# Mutational analysis of a minibinder against a bacterial zinc ribbon domain-containing protein

Target, a bacterial zinc ribbon domain-containing protein: MEKDVVYYFKCETCHSEIYWSDIRPSVERAARVFKWVRAGCPNEDCTSHITLSDPLRVCSREEALAEYNEKKGKGREDVYWV

Starting minibinder, 93 residues: SSPKTQTFELNLDDKPIVVRLPFESVRKAFESDSDEFLILLLREAARRIESVENLESIIELLEDIARETDDPDVRRLAREAIREVRRRIRRLQ

Co-folded model of the target and the binder:
Amino acid sequence: MEKDVVYYFKCETCHSEIYWSDIRPSVERAARVFKWVRAGCPNEDCTSHITLSDPLRVCSREEALAEYNEKKGKGREDVYWV
Amino acid sequence: SSPKTQTFELNLDDKPIVVRLPFESVRKAFESDSDEFLILLLREAARRIESVENLESIIELLEDIARETDDPDVRRLAREAIREVRRRIRRLQ
Repeated sequence: MEKDVVYYFKCETCHSEIYWSDIRPSVERAARVFKWVRAGCPNEDCTSHITLSDPLRVCSREEALAEYNEKKGKGREDVYWV
Repeated sequence: SSPKTQTFELNLDDKPIVVRLPFESVRKAFESDSDEFLILLLREAARRIESVENLESIIELLEDIARETDDPDVRRLAREAIREVRRRIRRLQ
């Protein structure tokens, strides 16, 4: 099944922006064994974690790609696609 | 420079387990199937778990994935992961 939805996060510490494929099914399954699952910020210099179930925005894939490509085209190094 | 990795922190028995996966593997798994991502995560997490009881819980989750998935590649990956975790249980006993 192809995903039409992308989650948008912004790290509260380093302000990196993250576009992440819809992770809700994985988080729901993982909760059967783990109390929680957190992702480390993709910025390797950052020690913060991202709560994967709580995006700032839910975007269409087309919208997210357009935003991401525009930001990368401007030379942003603090924008990630996961 | 080093290949990019994505870290995850998992809470098991109130002790966090840190897992690192290749960034591109995480991306590709999510583009294909979120259960593929979970299988990758569980395989790596199992390497850091020493409790047979917790490893058995990992196997149960992988069995649920194998039973519920519509994707034969995901089912195969889940079954491969189950065999790996069972081998680890045998080494710990």

The binder's first strand pairs with a target strand running from K35 to G40, while its side chains meet target W20, V33, F34 and W36. Binder helices 2 and 3 cover the target helix bearing R29 and R32, and helix 1 lies against target W20 and V82.

All structures and binding effects here are computed predictions, not experimental measurements. Each variant is built on the incumbent, the best design so far, and compared with it. Residues belong to the binder unless marked as the target's.

## L10W/F30H/S34Y/L41F

L10W/F30H/S34Y/L41F is predicted to bind far worse than the starting design. Originally, L10 rests against target F34 and V37, F30 against target W20, S21 and I23, and the S34 backbone hydrogen-bonds to target S26. Bulkier side chains may crowd this interface, but the variant has no reliable bound structure to show it.

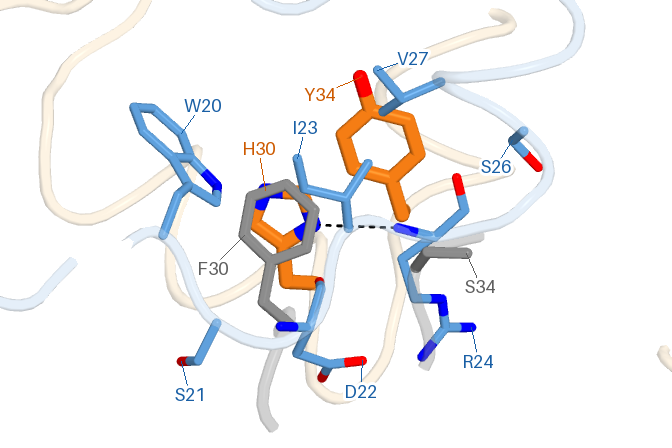
F30H and S34Y near target W20, I23 and S26, with old side chains gray, new ones orange and target residues blue. Here and below, any dashes link polar atoms that lie close in one sampled model; some don't hold up in repeat predictions, and the text doesn't count them.

## F8L/L10P/N11F/L38D

With F8L/L10P/N11F/L38D, the modelled interaction gets much weaker, and the binder's placement becomes uncertain. Proline lacks a backbone NH and could distort the strand just where N11 pairs with target K35 and W36. The variant also replaces F8, which contacts target W20 and A39, and L38, which lies along target R29.

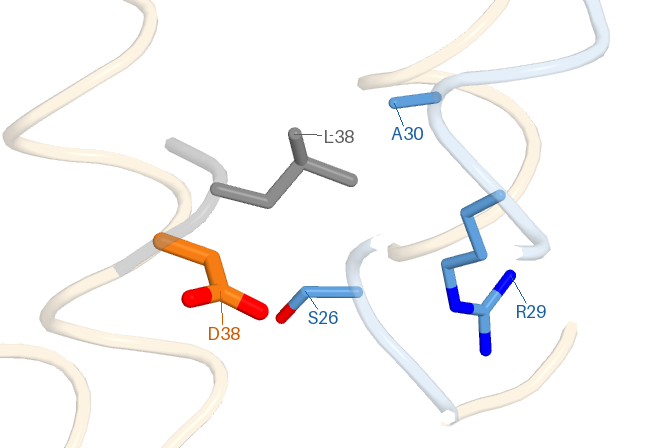
L38D overlaid on the earlier pose, beside target S26, R29 and A30.

## F8V/F30Y

F8V/F30Y is predicted to weaken binding greatly. Both phenylalanines touch target W20 in the incumbent. Shrinking one and adding a hydroxyl to the other may spoil this aromatic cluster, although no dependable complex emerges to confirm that.

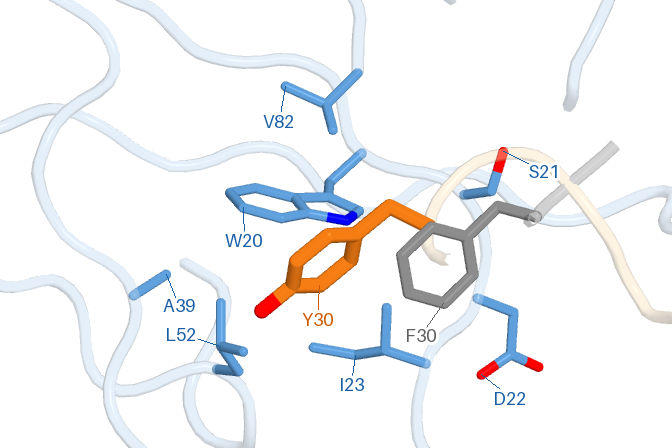
F30Y overlaid on the earlier pose, near target W20, S21 and I23.

## Q6R/L12H/V26A/L61H

Q6R/L12H/V26A/L61H is predicted to bind much worse and cannot be placed with confidence. L12 normally covers target V33 and F34, and L61 covers target R29 and V33. Polar histidines plausibly suit this greasy patch poorly, and replacing Q6 may also cost its hydrogen bond to target G40.

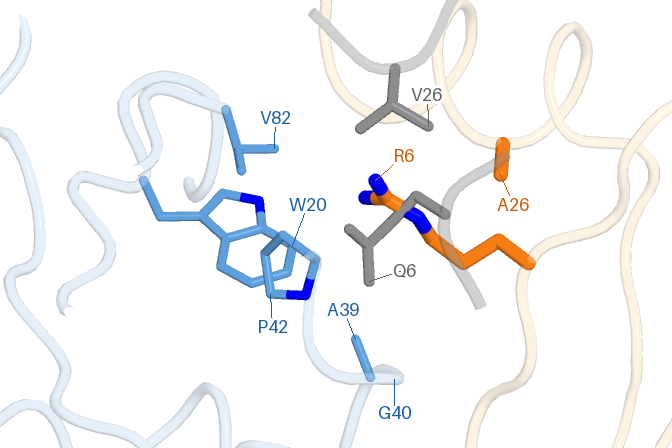
Q6R and V26A with target W20, G40 and V82.

## E9Q/V26I

E9Q/V26I leaves predicted binding about the same, so the starting design stays. Q9 reproduces the glutamate's contacts with target W36, R38 and H49, suggesting that the negative charge is dispensable. I26, like the valine, only grazes target V82.

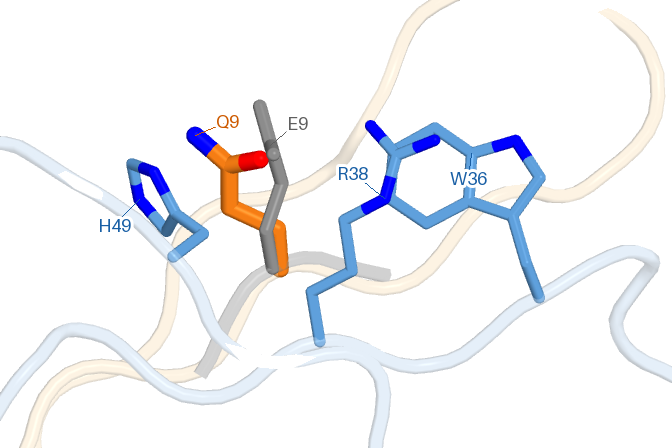
E9Q beside target W36, R38 and H49.

## E9K/E68D

E9K/E68D is predicted to bind better and becomes the incumbent. K9 keeps the packing against target W36 and the backbone pairing with target R38, while losing the contacts with target H49. The shorter D68 retains the salt bridge to target R29. No new contact explains the gain.

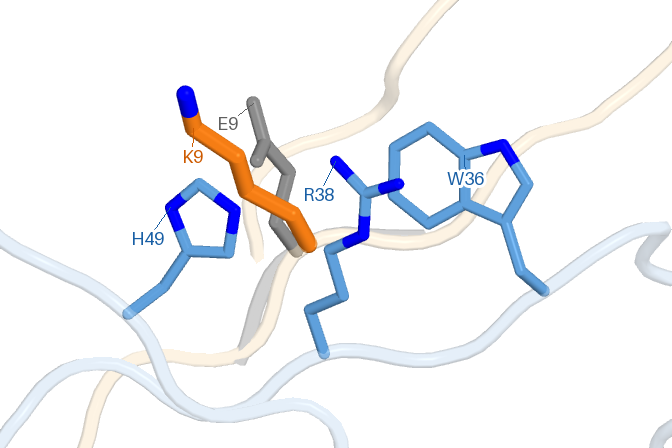
E9K beside target W36, R38 and H49.

## L10Y/D35Q

The modelled interaction gets far weaker with L10Y/D35Q, leaving no well-defined complex. Tyrosine may be too large for the leucine's place against target F34 and V37. Neutral glutamine also cannot reproduce the salt bridge from D35 to target R29, so either mutation could contribute.

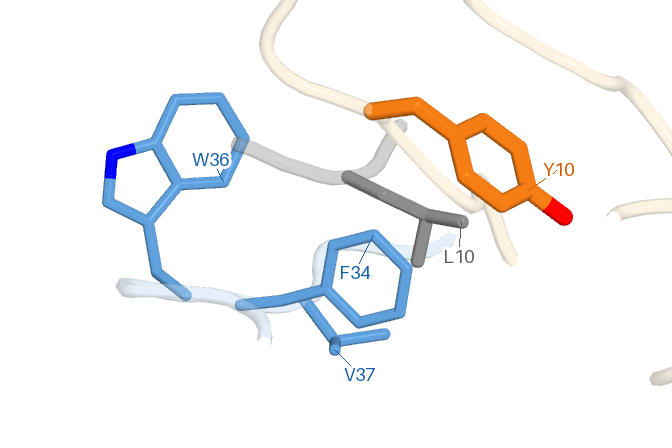
L10Y overlaid on the earlier pose, with target F34, W36 and V37.

## Q6F/T7P

Q6F/T7P is predicted to weaken binding sharply. F6 reaches target P42 and V82 as well as target W20, but gives up the glutamine's hydrogen bond to target G40. P7 still makes a backbone hydrogen bond to that glycine. The contacts alone do not explain so large a loss; proline may strain the strand.

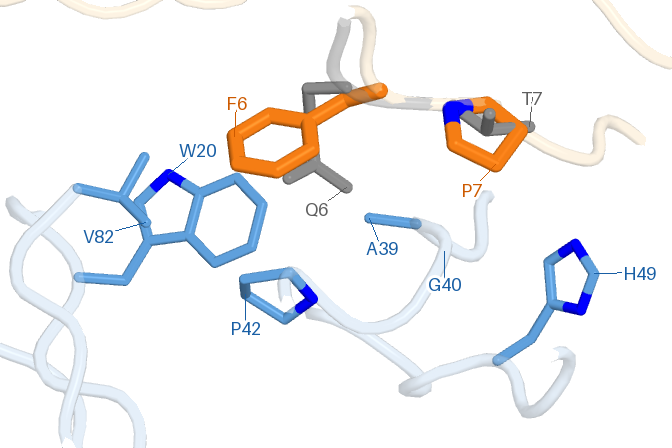
Q6F and T7P near target W20, G40, P42 and V82.

## I17E/F30L

I17E/F30L is predicted to bind far worse, and the binder settles in a different pose. Position 30 keeps target W20 but exchanges target S21 and I23 for target V33 and F34. Position 17 shifts its marginal contact from target F34 to W36. The new contacts probably reflect displacement of the binder more than a good local fit.

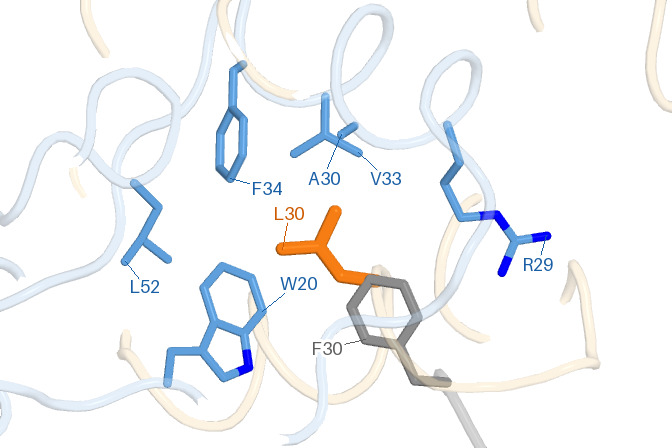
F30L with the old binder overlaid on the new pose, near target W20, V33 and F34.

## Q6T/F8L/F30T/F37Y

For Q6T/F8L/F30T/F37Y, the modelled interaction gets much weaker and no trustworthy pose results. Q6, F8 and F30 all contact target W20 in the incumbent, while F37 meets target I23 and S26. Shortening three neighbours of that tryptophan together may leave it poorly covered.

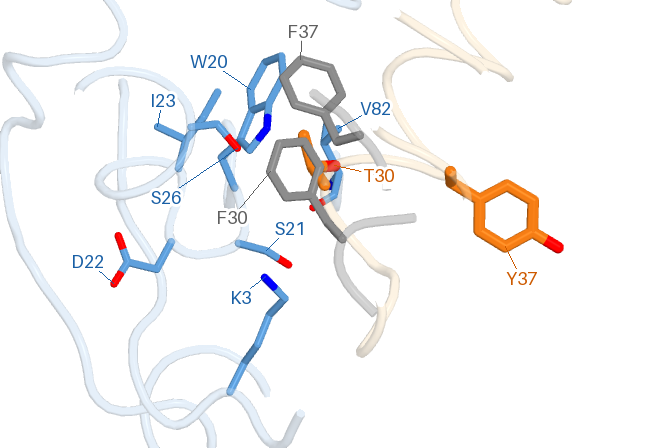
F30T and F37Y overlaid on the earlier pose, near target W20, I23 and S26.

## L10H/D35Y/A45Y/L61H

L10H/D35Y/A45Y/L61H is predicted to weaken binding severely, with the bound arrangement unresolved. Histidines replace the leucines facing target F34 and V33, and the acid at 35 that pairs with target R29 disappears. Lost hydrophobic packing and lost charge pairing are both plausible causes.

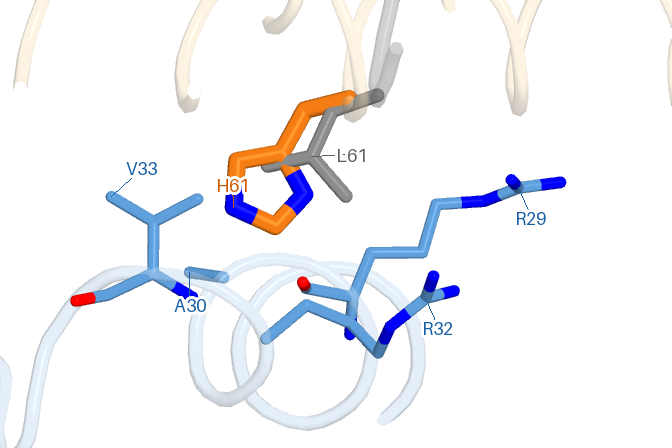
L61H overlaid on the earlier pose, beside target R29, R32 and V33.

## N11L/P16I

N11L/P16I is predicted to strengthen binding, and both mutations are carried forward. L11 preserves the packing and backbone hydrogen bonds with target K35 and W36. On strand 2, I16 now rests against target W36, where proline made no steady contact. Together they probably give the indole ring a better hydrophobic partner. Elsewhere, R27 and S34 gain hydrogen bonds to the target backbone at W81 and D22, respectively, while F23 and R27 lose contact with target V82.

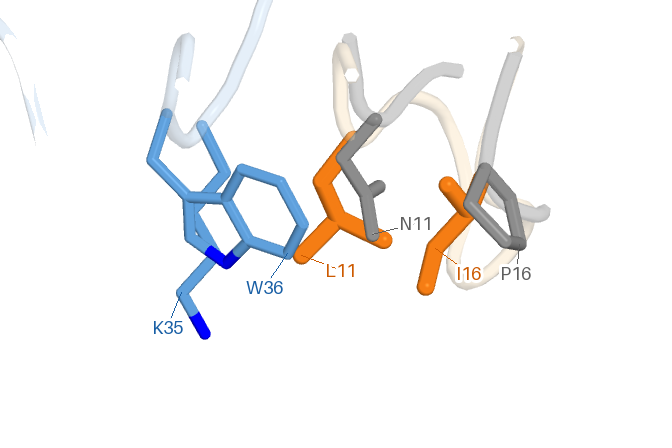
N11L and P16I beside target K35 and W36.

## L10F/L11F/I16P/S57A

L10F/L11F/I16P/S57A is predicted to bind far worse and yields no reliable complex. It removes both aliphatic side chains just placed against target W36 and puts a ring where L10 meets target F34 and V37. Either change could be costly, whereas S57 only brushes target V33.

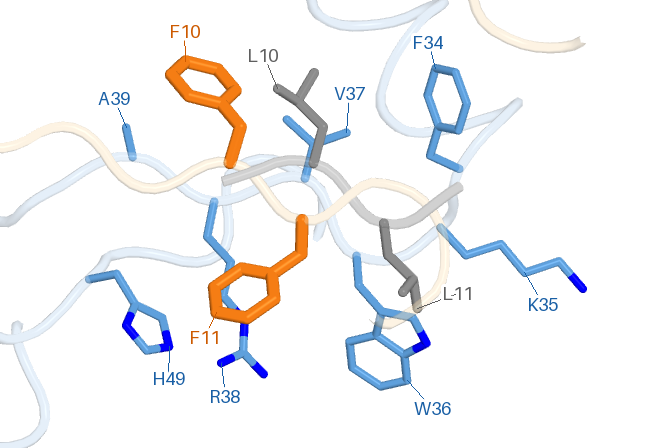
L11F and L10F along target F34, K35, W36 and V37.

## Q6M/S34G

With Q6M/S34G, the modelled interaction gets weaker. M6 trades the hydrogen bond to target G40 for packing against target W20 and P42. G34 keeps its backbone bond to target S26 but loses the serine's hydrogen bond and packing with target D22. Glycine may also loosen helix 2.

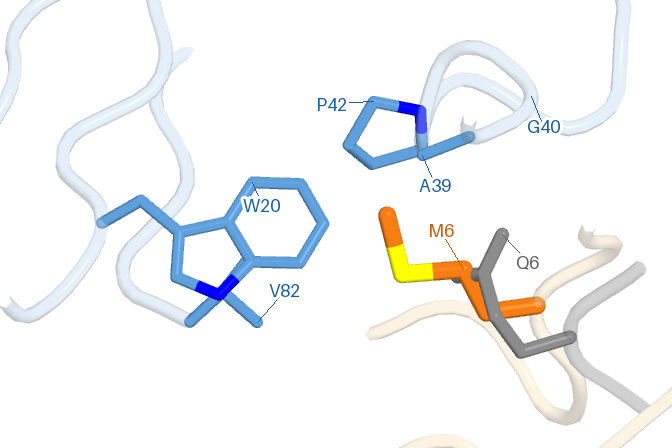
Q6M near target W20, G40 and P42.

## Q6M/L12M/S25A/F30S

Q6M/L12M/S25A/F30S is predicted to bind better and replaces the incumbent. M6 lies against target W20, and S30 hydrogen-bonds to that tryptophan in place of the phenylalanine's packing. M12 maintains contact with target V33 and F34, while A25 stays off the interface. Near the N terminus, P3 gains contacts with target P42, E44 and Y80.

Q6M and those P3 contacts also occur in Q6M/S34G, so they do not guarantee a gain. No single mutation can be credited, but an aromatic ring at 30 is evidently unnecessary in this combination.

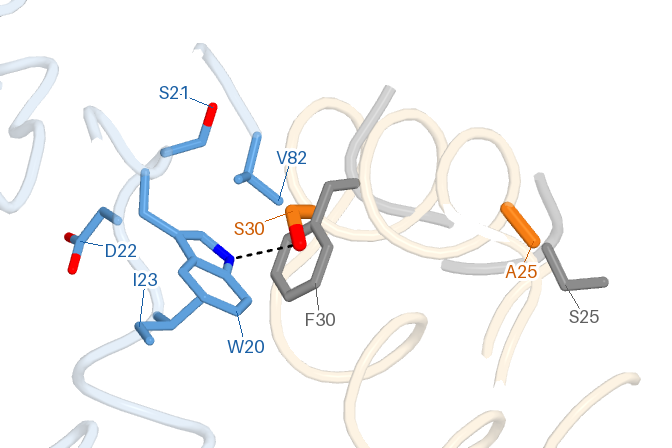
F30S and S25A with target W20, S21, D22 and I23.

## E31F/F37V

Predicted binding is essentially unchanged by E31F/F37V, which is not kept. In the incumbent, E31 hydrogen-bonds to target S21 and W81 and forms a salt bridge with target R61, while F37 touches target W20, I23 and L52. Neither replacement holds a steady contact. Those interactions may contribute little overall, or new hydrogen bonds to target D22 and S26 may compensate.

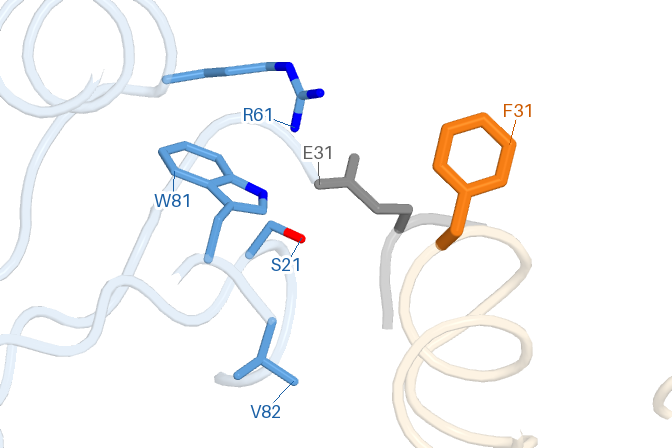
E31F near target S21, R61 and W81.

## F8Y/L10Y/S34T/L61Q

F8Y/L10Y/S34T/L61Q is predicted to weaken binding greatly, and the binder has no convincing placement. The tyrosines bring hydroxyls to positions facing target W20, A39, F34 and V37, and glutamine replaces the leucine over target V33. Added bulk and polarity probably conflict with these nonpolar surfaces.

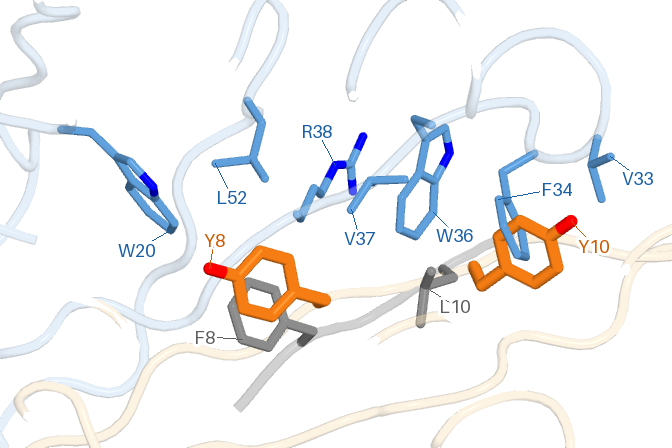
F8Y and L10Y overlaid on the earlier pose, near target W20, F34 and V37.

## F8Y/L42M

F8Y/L42M is predicted to bind worse. Y8 still meets target W20 and A39, and M42 still meets target F34, so the local contacts do not explain the decline. P3 loses its packing against target P42, E44 and Y80, which may indicate a subtle shift of the strand.

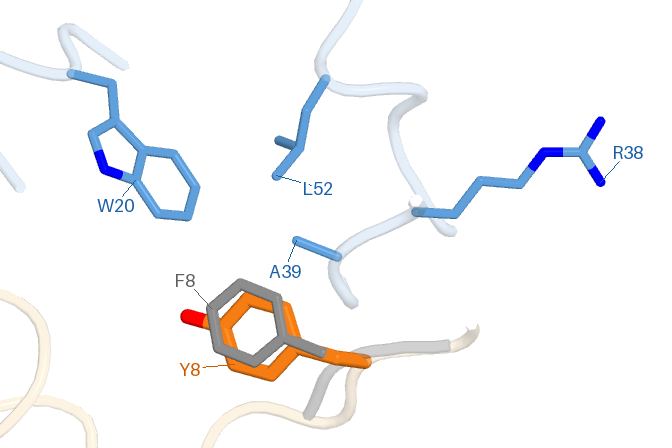
F8Y beside target W20, A39 and L52.

## R27I/S30Y/E31W/L61N

The modelled interaction gets far weaker with R27I/S30Y/E31W/L61N. I27 keeps contact with target V82, but Y30 exchanges the hydrogen bond to target W20 for packing, and W31 loses the glutamate's polar contacts. N61 retains target V33 while losing target R29 and R32. Since E31F/F37V tolerates losing the glutamate, positions 30 and 61 are plausible sources of the damage, though neither is isolated.

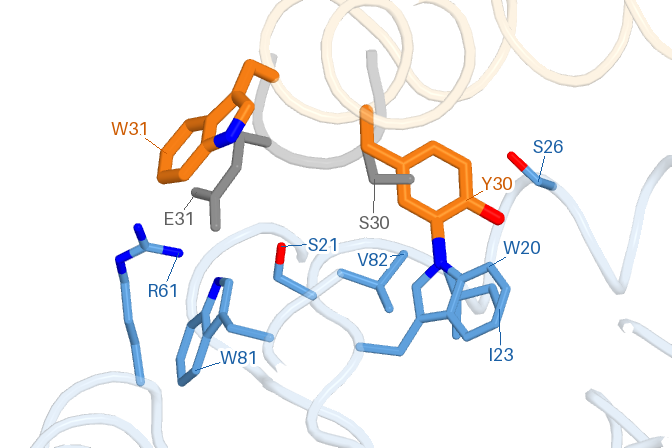
S30Y and E31W near target W20, I23, R61 and W81.

## The final design and what the target favors

The best design is Q6M/E9K/N11L/L12M/P16I/S25A/F30S/E68D. It is predicted to bind far better than the start, and its interface is modelled with confidence.

Final sequence: SSPKTMTFKLLMDDKIIVVRLPFEAVRKASESDSDEFLILLLREAARRIESVENLESIIELLEDIARDTDDPDVRRLAREAIREVRRRIRRLQ

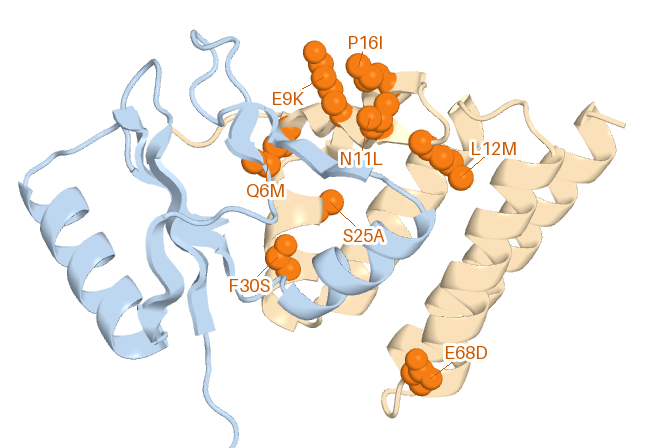
The final complex, with the target pale blue, the binder pale orange and side chains that differ from the start as orange spheres.

The predictions favor a binder strand whose positions 7, 9 and 11 pair with the target backbone from K35 to G40. Hydrophobic side chains support that pairing: M6 and F8 against target W20, L10 against target F34 and V37, leucine or methionine at 12 against target V33 and F34, and L11 and I16 against target W36. Position 9 needs no negative charge.

On the helices, the favored arrangement keeps L38, L42 and L61 over target R29, V33 and F34. Acids at 35 and 68 pair with target R29, and D64 pairs with target R32. Serine at 30 can hydrogen-bond to target W20, although variants with histidine, tyrosine, leucine or threonine there are all predicted to bind far worse. Positions 31 and 37 appear more tolerant.

Because every variant combines mutations, preferences at single positions remain inferences. The predictions consistently disfavor designs that put proline in the pairing strand, an aromatic ring at 10, a polar residue at 61, or a smaller or hydroxylated side chain in place of F8.